# Fitting a minibinder to the sheet of an MPN domain

An exposed β-sheet poses an awkward chemical problem. Its oily side chains favor burial, but any charges and backbone groups covered along with them need partners to replace the water they lose. The target here, an MPN domain-containing protein from an Acidobacteriota bacterium, presented such a surface to a 65-residue minibinder.

Target sequence: MLPRYGARPVEQFGTVLLDTKHRVLKTAILSVGTRDASLVHPREAFREAAGGGAAAVVLFHNHHSGDSTPSAEDLMLTARLVEAGRVMGIDVVDHLVLADARYCSFKEMGRL

Starting binder: MPKTREFSEETMRRAREILAENENDDDDEYEIVRRFFLYATFVILAQLYGLDIPELVKSFAEQLQ

In silico complex, binder last:
């Protein structure tokens, strides 16, 4: 997050819901706090996308540590959500990890 | 191995301005962090996928208000 707010123990996980032309429909924030992203269940991650007719999603979350490098847990969570999306017909376009003034894209890393 | 990018100084300046302009005296830390986090996410989407940043910011503000 920003320098002043990047040191605070506030973590969020969310999705950006996209239509078939990848236009933004809405965003959904799923959790706030110090809990890690491994607590995100596919049912919760896709709840609004499935109900709202989204064709694709972008996943995003932050690390309060200031390190935007995806953790092993982030990799496993992302793999689970991609597979769930495949079954539901909702494409996971990318996963963005934000920390301090930095970010990392799974797609740019070749992990998606 | 990991490819980490930094937000530009312009992006950080605009983020701070937007947060300050939308701040209430009683806003809690979660709301402030949430607003910045969503703005930063839209900036990334504009950079990686070519969306217009002003359009993303406008849509974001409407959904939060």

In the starting model, the binder's second helix lay across the target's V16, F60 and L98, while its N-terminal loop ran alongside target residues A101 to Y103. A script chose mutations in the binder, and each mutant was compared with the template, meaning the best design up to that point. All structures and binding effects here came from computation, not experiment.

## 1. P2A+Q47I

This mutant was predicted to bind less strongly than the template. In the binder's opening loop, P2 had only grazed the target's M109, while Q47 on helix 2 had hydrogen-bonded to the target's Y103. Isoleucine cannot make that bond, but the mutant had no reliable pose, and neither mutation could be singled out.

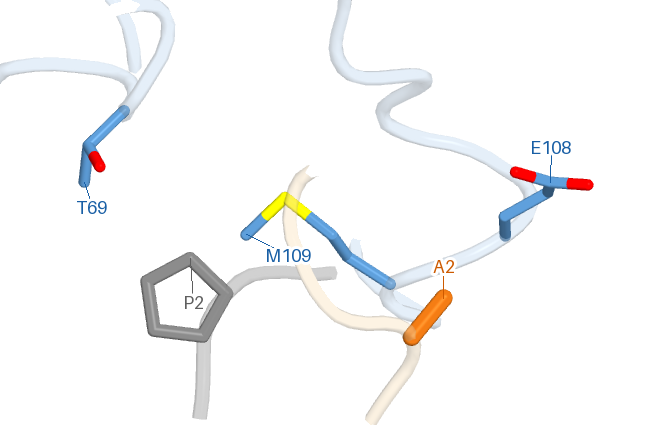
P2A laid onto the template's pose near target T69, E108 and M109, with the old side chain gray, the new one orange and target residues blue. The close-ups each come from a single predicted structure, whose polar contacts are dashed; the text follows the consensus of the predictions, so the two can differ.

## 2. I44M

On this prediction, I44M would strengthen binding, and it became the template. On helix 2, isoleucine had touched the target's L96, L98 and Y103, whereas methionine kept only Y103. The pose shifted, however, bringing binder F7 against target L98 and letting binder R34 hydrogen-bond to target Q12. The gain may have come from that rearrangement, although some packing elsewhere was lost.

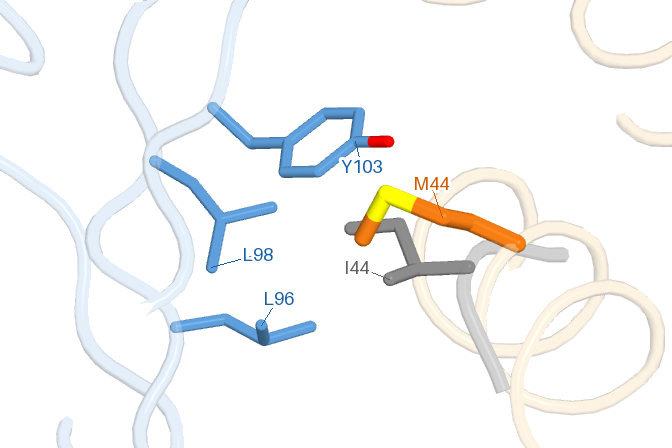
I44M beside target L96, L98 and Y103.

## 3. R34V

Predicted binding for R34V seemed level with the template, which stayed. The helix 2 arginine had packed against the target's V10 and Q12 and hydrogen-bonded to the latter; the short valine merely brushed Q12. Arginine's contacts were apparently dispensable.

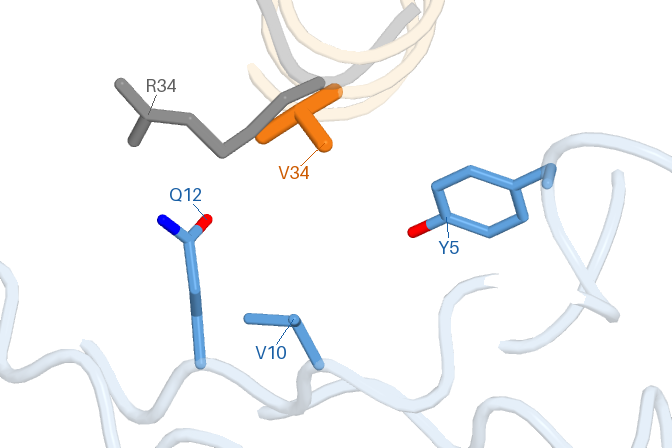
R34V with target Y5, V10 and Q12.

## 4. Q63R

The Q63R mutant was computed to bind far less strongly than the template. Near the end of helix 3, glutamine had rested on the target's A28 and I29 and hydrogen-bonded to the I29 backbone. A longer, positive side chain may have disturbed that arrangement, but no dependable pose emerged to show how.

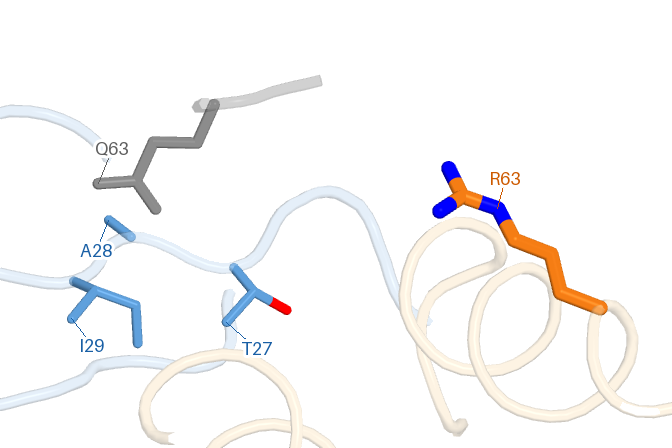
Q63R laid onto the template's pose beside target T27, A28 and I29.

## 5. K3E

K3E would make no real difference to predicted binding, and it was not kept. The loop lysine had scarcely reached the target's Y103 and C104, and glutamate found no lasting partner. Such a peripheral position seemed indifferent to charge.

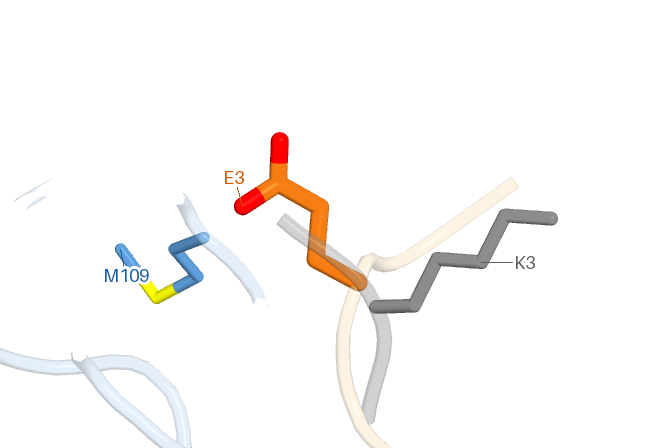
K3E near target M109.

## 6. F37Y

Modelled binding was stronger with F37Y, which joined the template. The helix 2 phenylalanine had touched the target's D100. Tyrosine also packed against target N62, L98 and A99, and hydrogen-bonded to the D100 backbone. A ring with a polar tip plausibly suited this border between sheet and loop, though new contacts elsewhere, including a salt bridge from binder E6 to target R102, may have contributed.

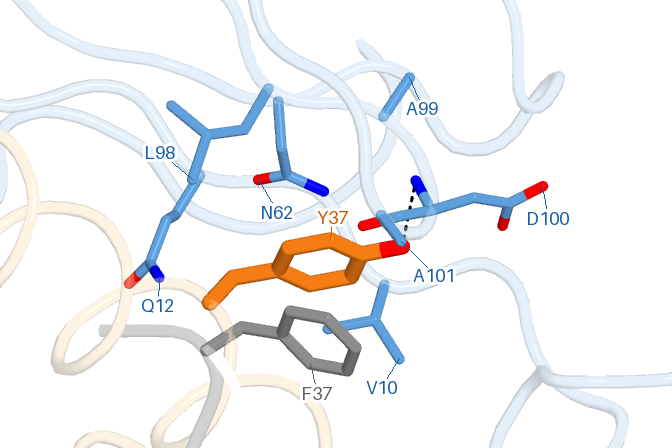
F37Y among target N62, L98, A99 and D100.

## 7. T41Y+M44L

This pair on helix 2 was expected to bind less strongly than the template. Tyrosine extended threonine's contact with target F60 to V16, L96 and L98, while leucine touched target Y103 as methionine had. Meanwhile, binder V33 and R34 lost hold of target V10. The bulky ring may have displaced the helix, though its effect was not isolated.

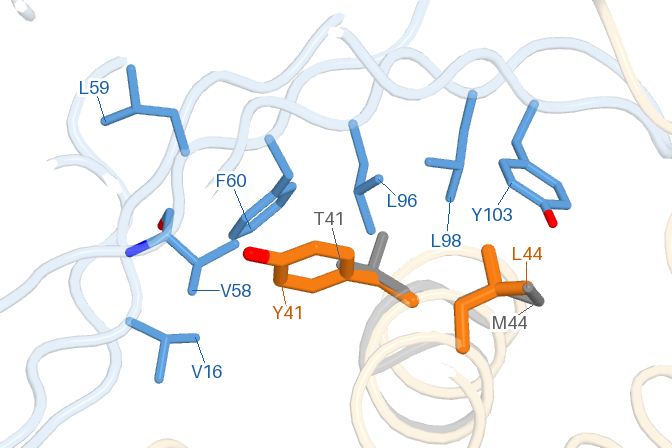
T41Y and M44L facing target V16, F60, L96, L98 and Y103.

## 8. F42L+Q63E

By the calculation, F42L+Q63E would weaken binding, so the template stood. On helix 2, phenylalanine had packed against the target's T27, but leucine only skimmed it and V16. Glutamate kept glutamine's contact with target A28 and added packing and a backbone hydrogen bond at I29. Removing the ring may have outweighed that gain, though the salt bridge between binder E6 and target R102 also vanished.

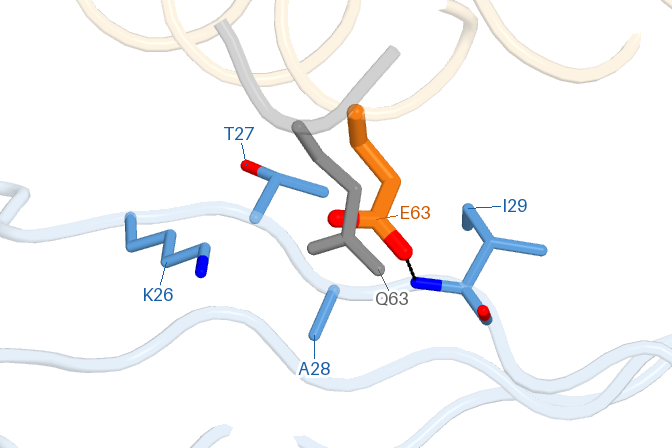
Q63E beside target K26, T27, A28 and I29.

## 9. Y30D+F60A

Predicted binding rose with Y30D+F60A, and both mutations were carried forward. Early in helix 2, tyrosine had leaned on the target's R8, V10 and V32. Aspartate kept V10 and formed a salt bridge with R8, as did the neighboring binder E29. On helix 3, the binder's F60 had touched target T27 and I29, and alanine retained just T27. Charge pairing was an appealing explanation, but removing the helix 3 ring could also have helped.

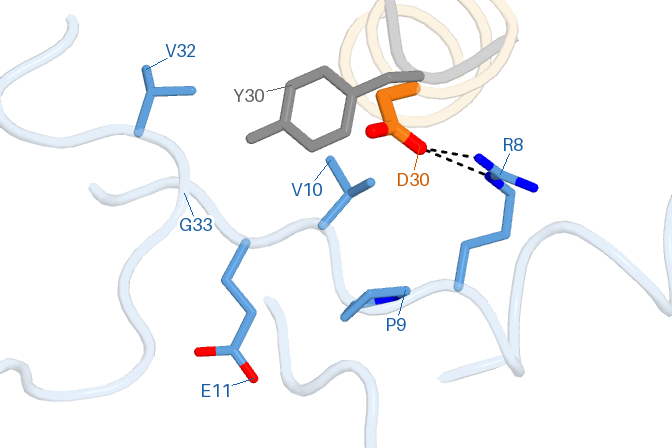
Y30D near target R8, V10 and V32.

## 10. R5M+E6H+F7L

This loop mutant was predicted to bind about as strongly as the template and was set aside. Methionine lost arginine's salt bridge to target E108, histidine added a hydrogen bond to target R102, and leucine preserved phenylalanine's packing, including target L98 and Y103. Binder positions 5 and 7 kept their backbone hydrogen bonds to target Y103 and A101. That strand-like pairing probably explained the tolerance, since it needs no particular side chain.

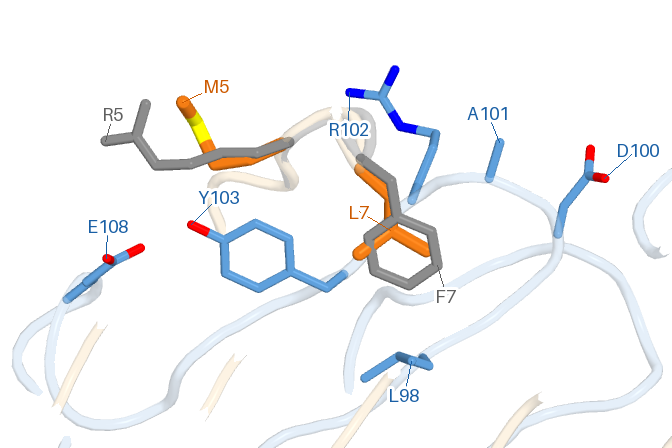
F7L and R5M alongside target L98, A101, R102, Y103 and E108.

## 11. T4V+Y37F+M44I

Together, these mutations would make predicted binding much weaker. In the loop, valine traded threonine's contact with target S68 for R102 and C104. Phenylalanine lost tyrosine's contacts with target A99 and D100, hydrogen bond included, while isoleucine added target L96 and L98. Binder R34 also lost a hydrogen bond to target Q12. Losing polar contacts may have hurt, but no single mutation could be blamed.

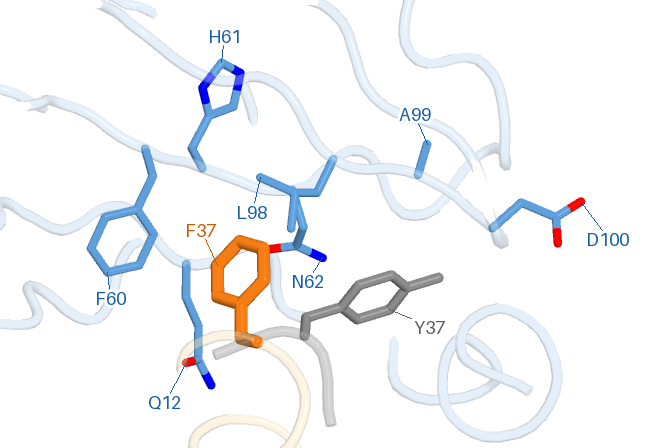
Y37F near target N62, L98, A99 and D100.

## 12. Q63R

On the current template, Q63R left computed binding about level and was not adopted. Glutamine now only brushed the target's T27 and I29, and arginine made no persistent contact. Unlike in mutant 4, there was no hydrogen bond to lose, which may explain the different result.

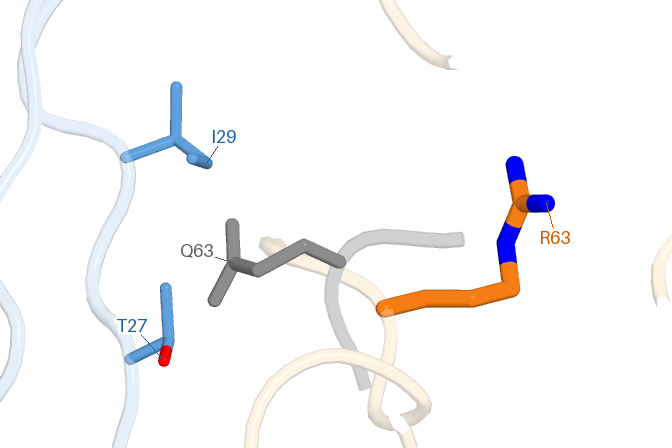
Q63R near target T27 and I29.

## 13. L56M

The L56M mutant was modelled as binding about as strongly as the template, which was retained. Both side chains reached from helix 3 to the target's V16 and V24. A backbone hydrogen bond to target T27 appeared, while binder S59 lost its own bond to that residue. The valine patch seemed to accept either aliphatic side chain.

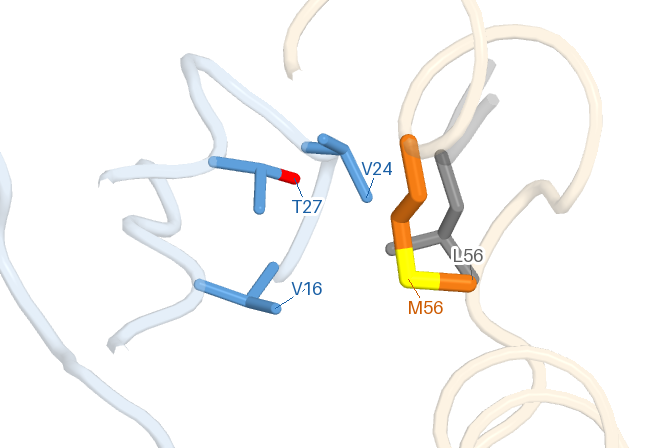
L56M against target V16, V24 and T27.

## 14. Y37F

Alone, Y37F would leave predicted binding essentially unchanged, so tyrosine stayed. Phenylalanine still packed against the target's N62, L98 and A99, but lost the hydrogen bond to D100. This suggested that ring placement mattered more than the hydroxyl in this template, and that Y37F alone did not account for mutant 11.

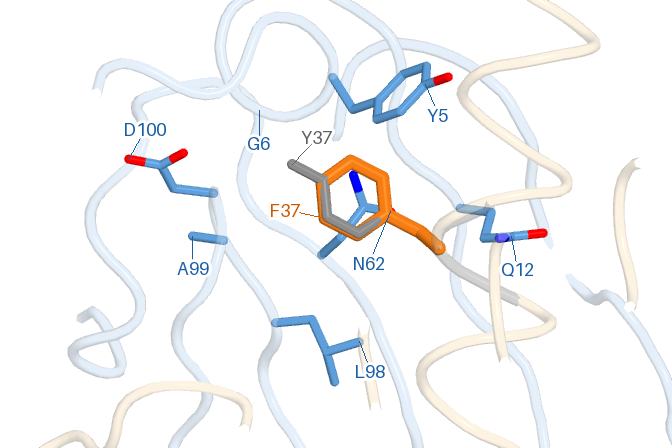
Y37F beside target N62, L98, A99 and D100.

## 15. T4L+R5Q+L56Y

Expected binding for this mutant fell far below the template's. Binder T4 had touched target S68, R5 had formed a salt bridge with target E108, and L56 had covered target V16 and V24. Leucine removed a hydroxyl, glutamine a charge, and tyrosine added bulk. Without a trustworthy pose, the cause remained open.

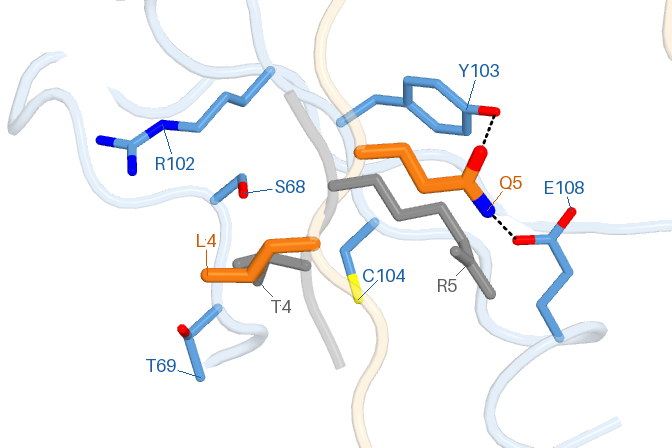
R5Q and T4L near target S68, R102, Y103 and E108.

## 16. T4Q+R34L+Q63E

This mutant was predicted to bind more strongly and became the template. Where threonine had only packed against target S68, glutamine hydrogen-bonded to its side chain and backbone and also touched R102 and C104. Leucine gave up arginine's side-chain bond to target Q12 but kept the backbone one, packing along V10, E11 and Q12. Glutamate settled against target A28 and I29. Glutamine's polar reach looked well suited to the target's loop, but the credit belonged to the set.

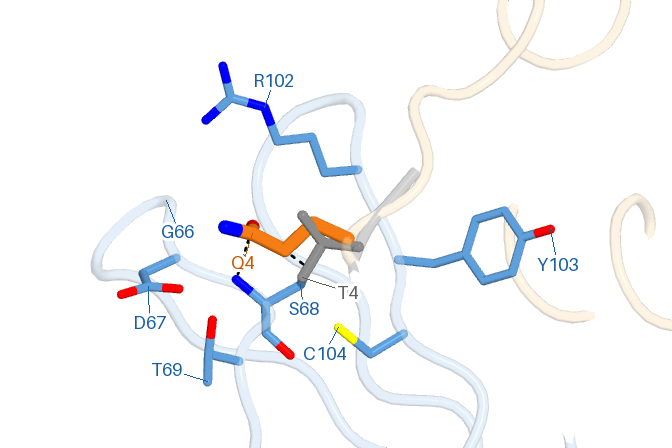
T4Q beside target S68, R102 and C104.

## 17. F42N

On this prediction, F42N would weaken binding greatly, and it was dropped. Phenylalanine had packed against the target's T27, whereas asparagine hardly reached T27 or V16. Binder F7, V33 and L34 lost contacts too. Together with mutant 8, this suggested that the large hydrophobic ring helped seat helix 2, perhaps by supporting the binder's own fold.

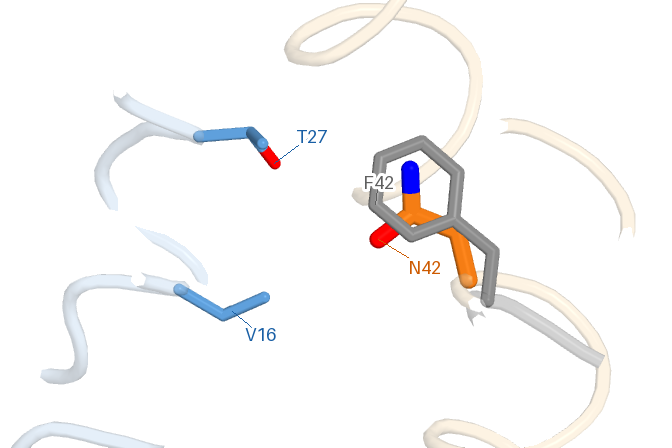
F42N near target V16 and T27.

## 18. D28S+M44I

Computed binding was stronger with D28S+M44I, and both mutations were kept. In the loop before helix 2, neither aspartate nor serine held a target contact. Isoleucine added target L96 to methionine's contact with Y103, and binder Q4 gained a hydrogen bond to target R102, while binder F42 slipped off target T27. The contacts did not settle which mutation helped. Given mutants 2 and 11, the preference at position 44 probably depended on its surroundings.

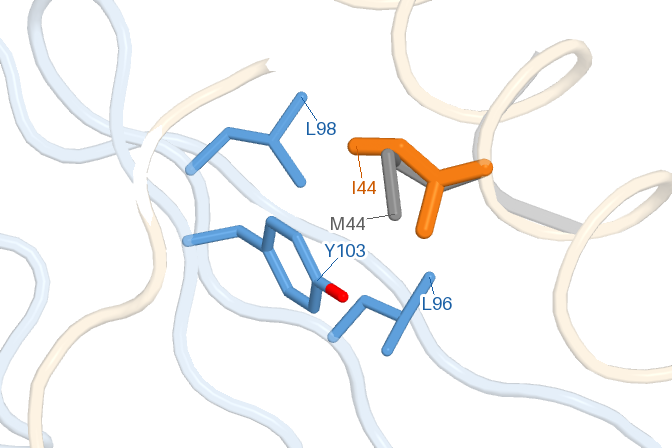
M44I beside target L96, L98 and Y103.

## What this target wants

The last mutant was the best overall, with a confidently modelled interface and predicted binding far stronger than the starting design's. It carried T4Q+D28S+Y30D+R34L+F37Y+F60A+Q63E, with position 44 back at isoleucine.

Final binder: MPKQREFSEETMRRAREILAENENDDDSEDEIVLRFYLYATFVILAQLYGLDIPELVKSAAEELQ

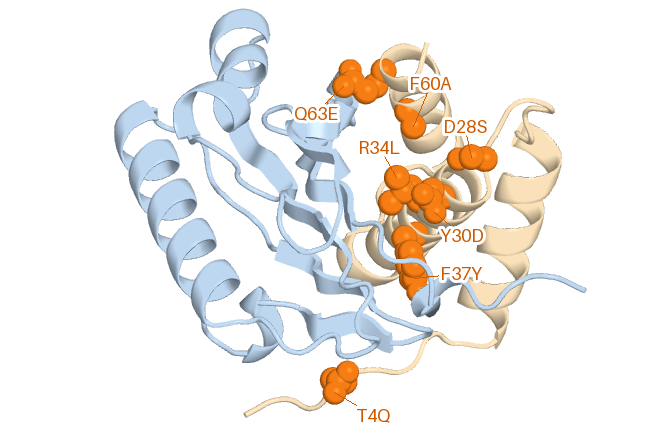
The final complex, with the target pale blue, the binder pale orange and side chains that differ from the start as orange spheres.

The predictions favored a largely hydrophobic center. On the binder, that meant an aromatic ring at 37 against target N62 and L98, isoleucine or methionine at 44 by target Y103, and leucine or methionine at 56 over target V16 and V24. Binder L38, T41 and L45 covered target F60, V58 and L96, though their individual contributions were not isolated.

Around that center, the favored designs paired the backbone of binder residues 5 and 7 with target Y103 and A101, keeping a hydrophobic side chain at 7. They placed acids at 29 and 30 against target R8, glutamine at 4 by target S68, leucine at 34 along target V10 to Q12, and glutamate at 63 by target I29. The substitutions among these arrived in combinations, so their separate value remained uncertain.

The clearest thing to avoid was a small polar replacement for binder F42. Arginine at 63 was at best neutral, and hydrophobic residues at 4, isoleucine at 47, and tyrosine at 41 or 56 appeared only in combinations predicted to bind more weakly.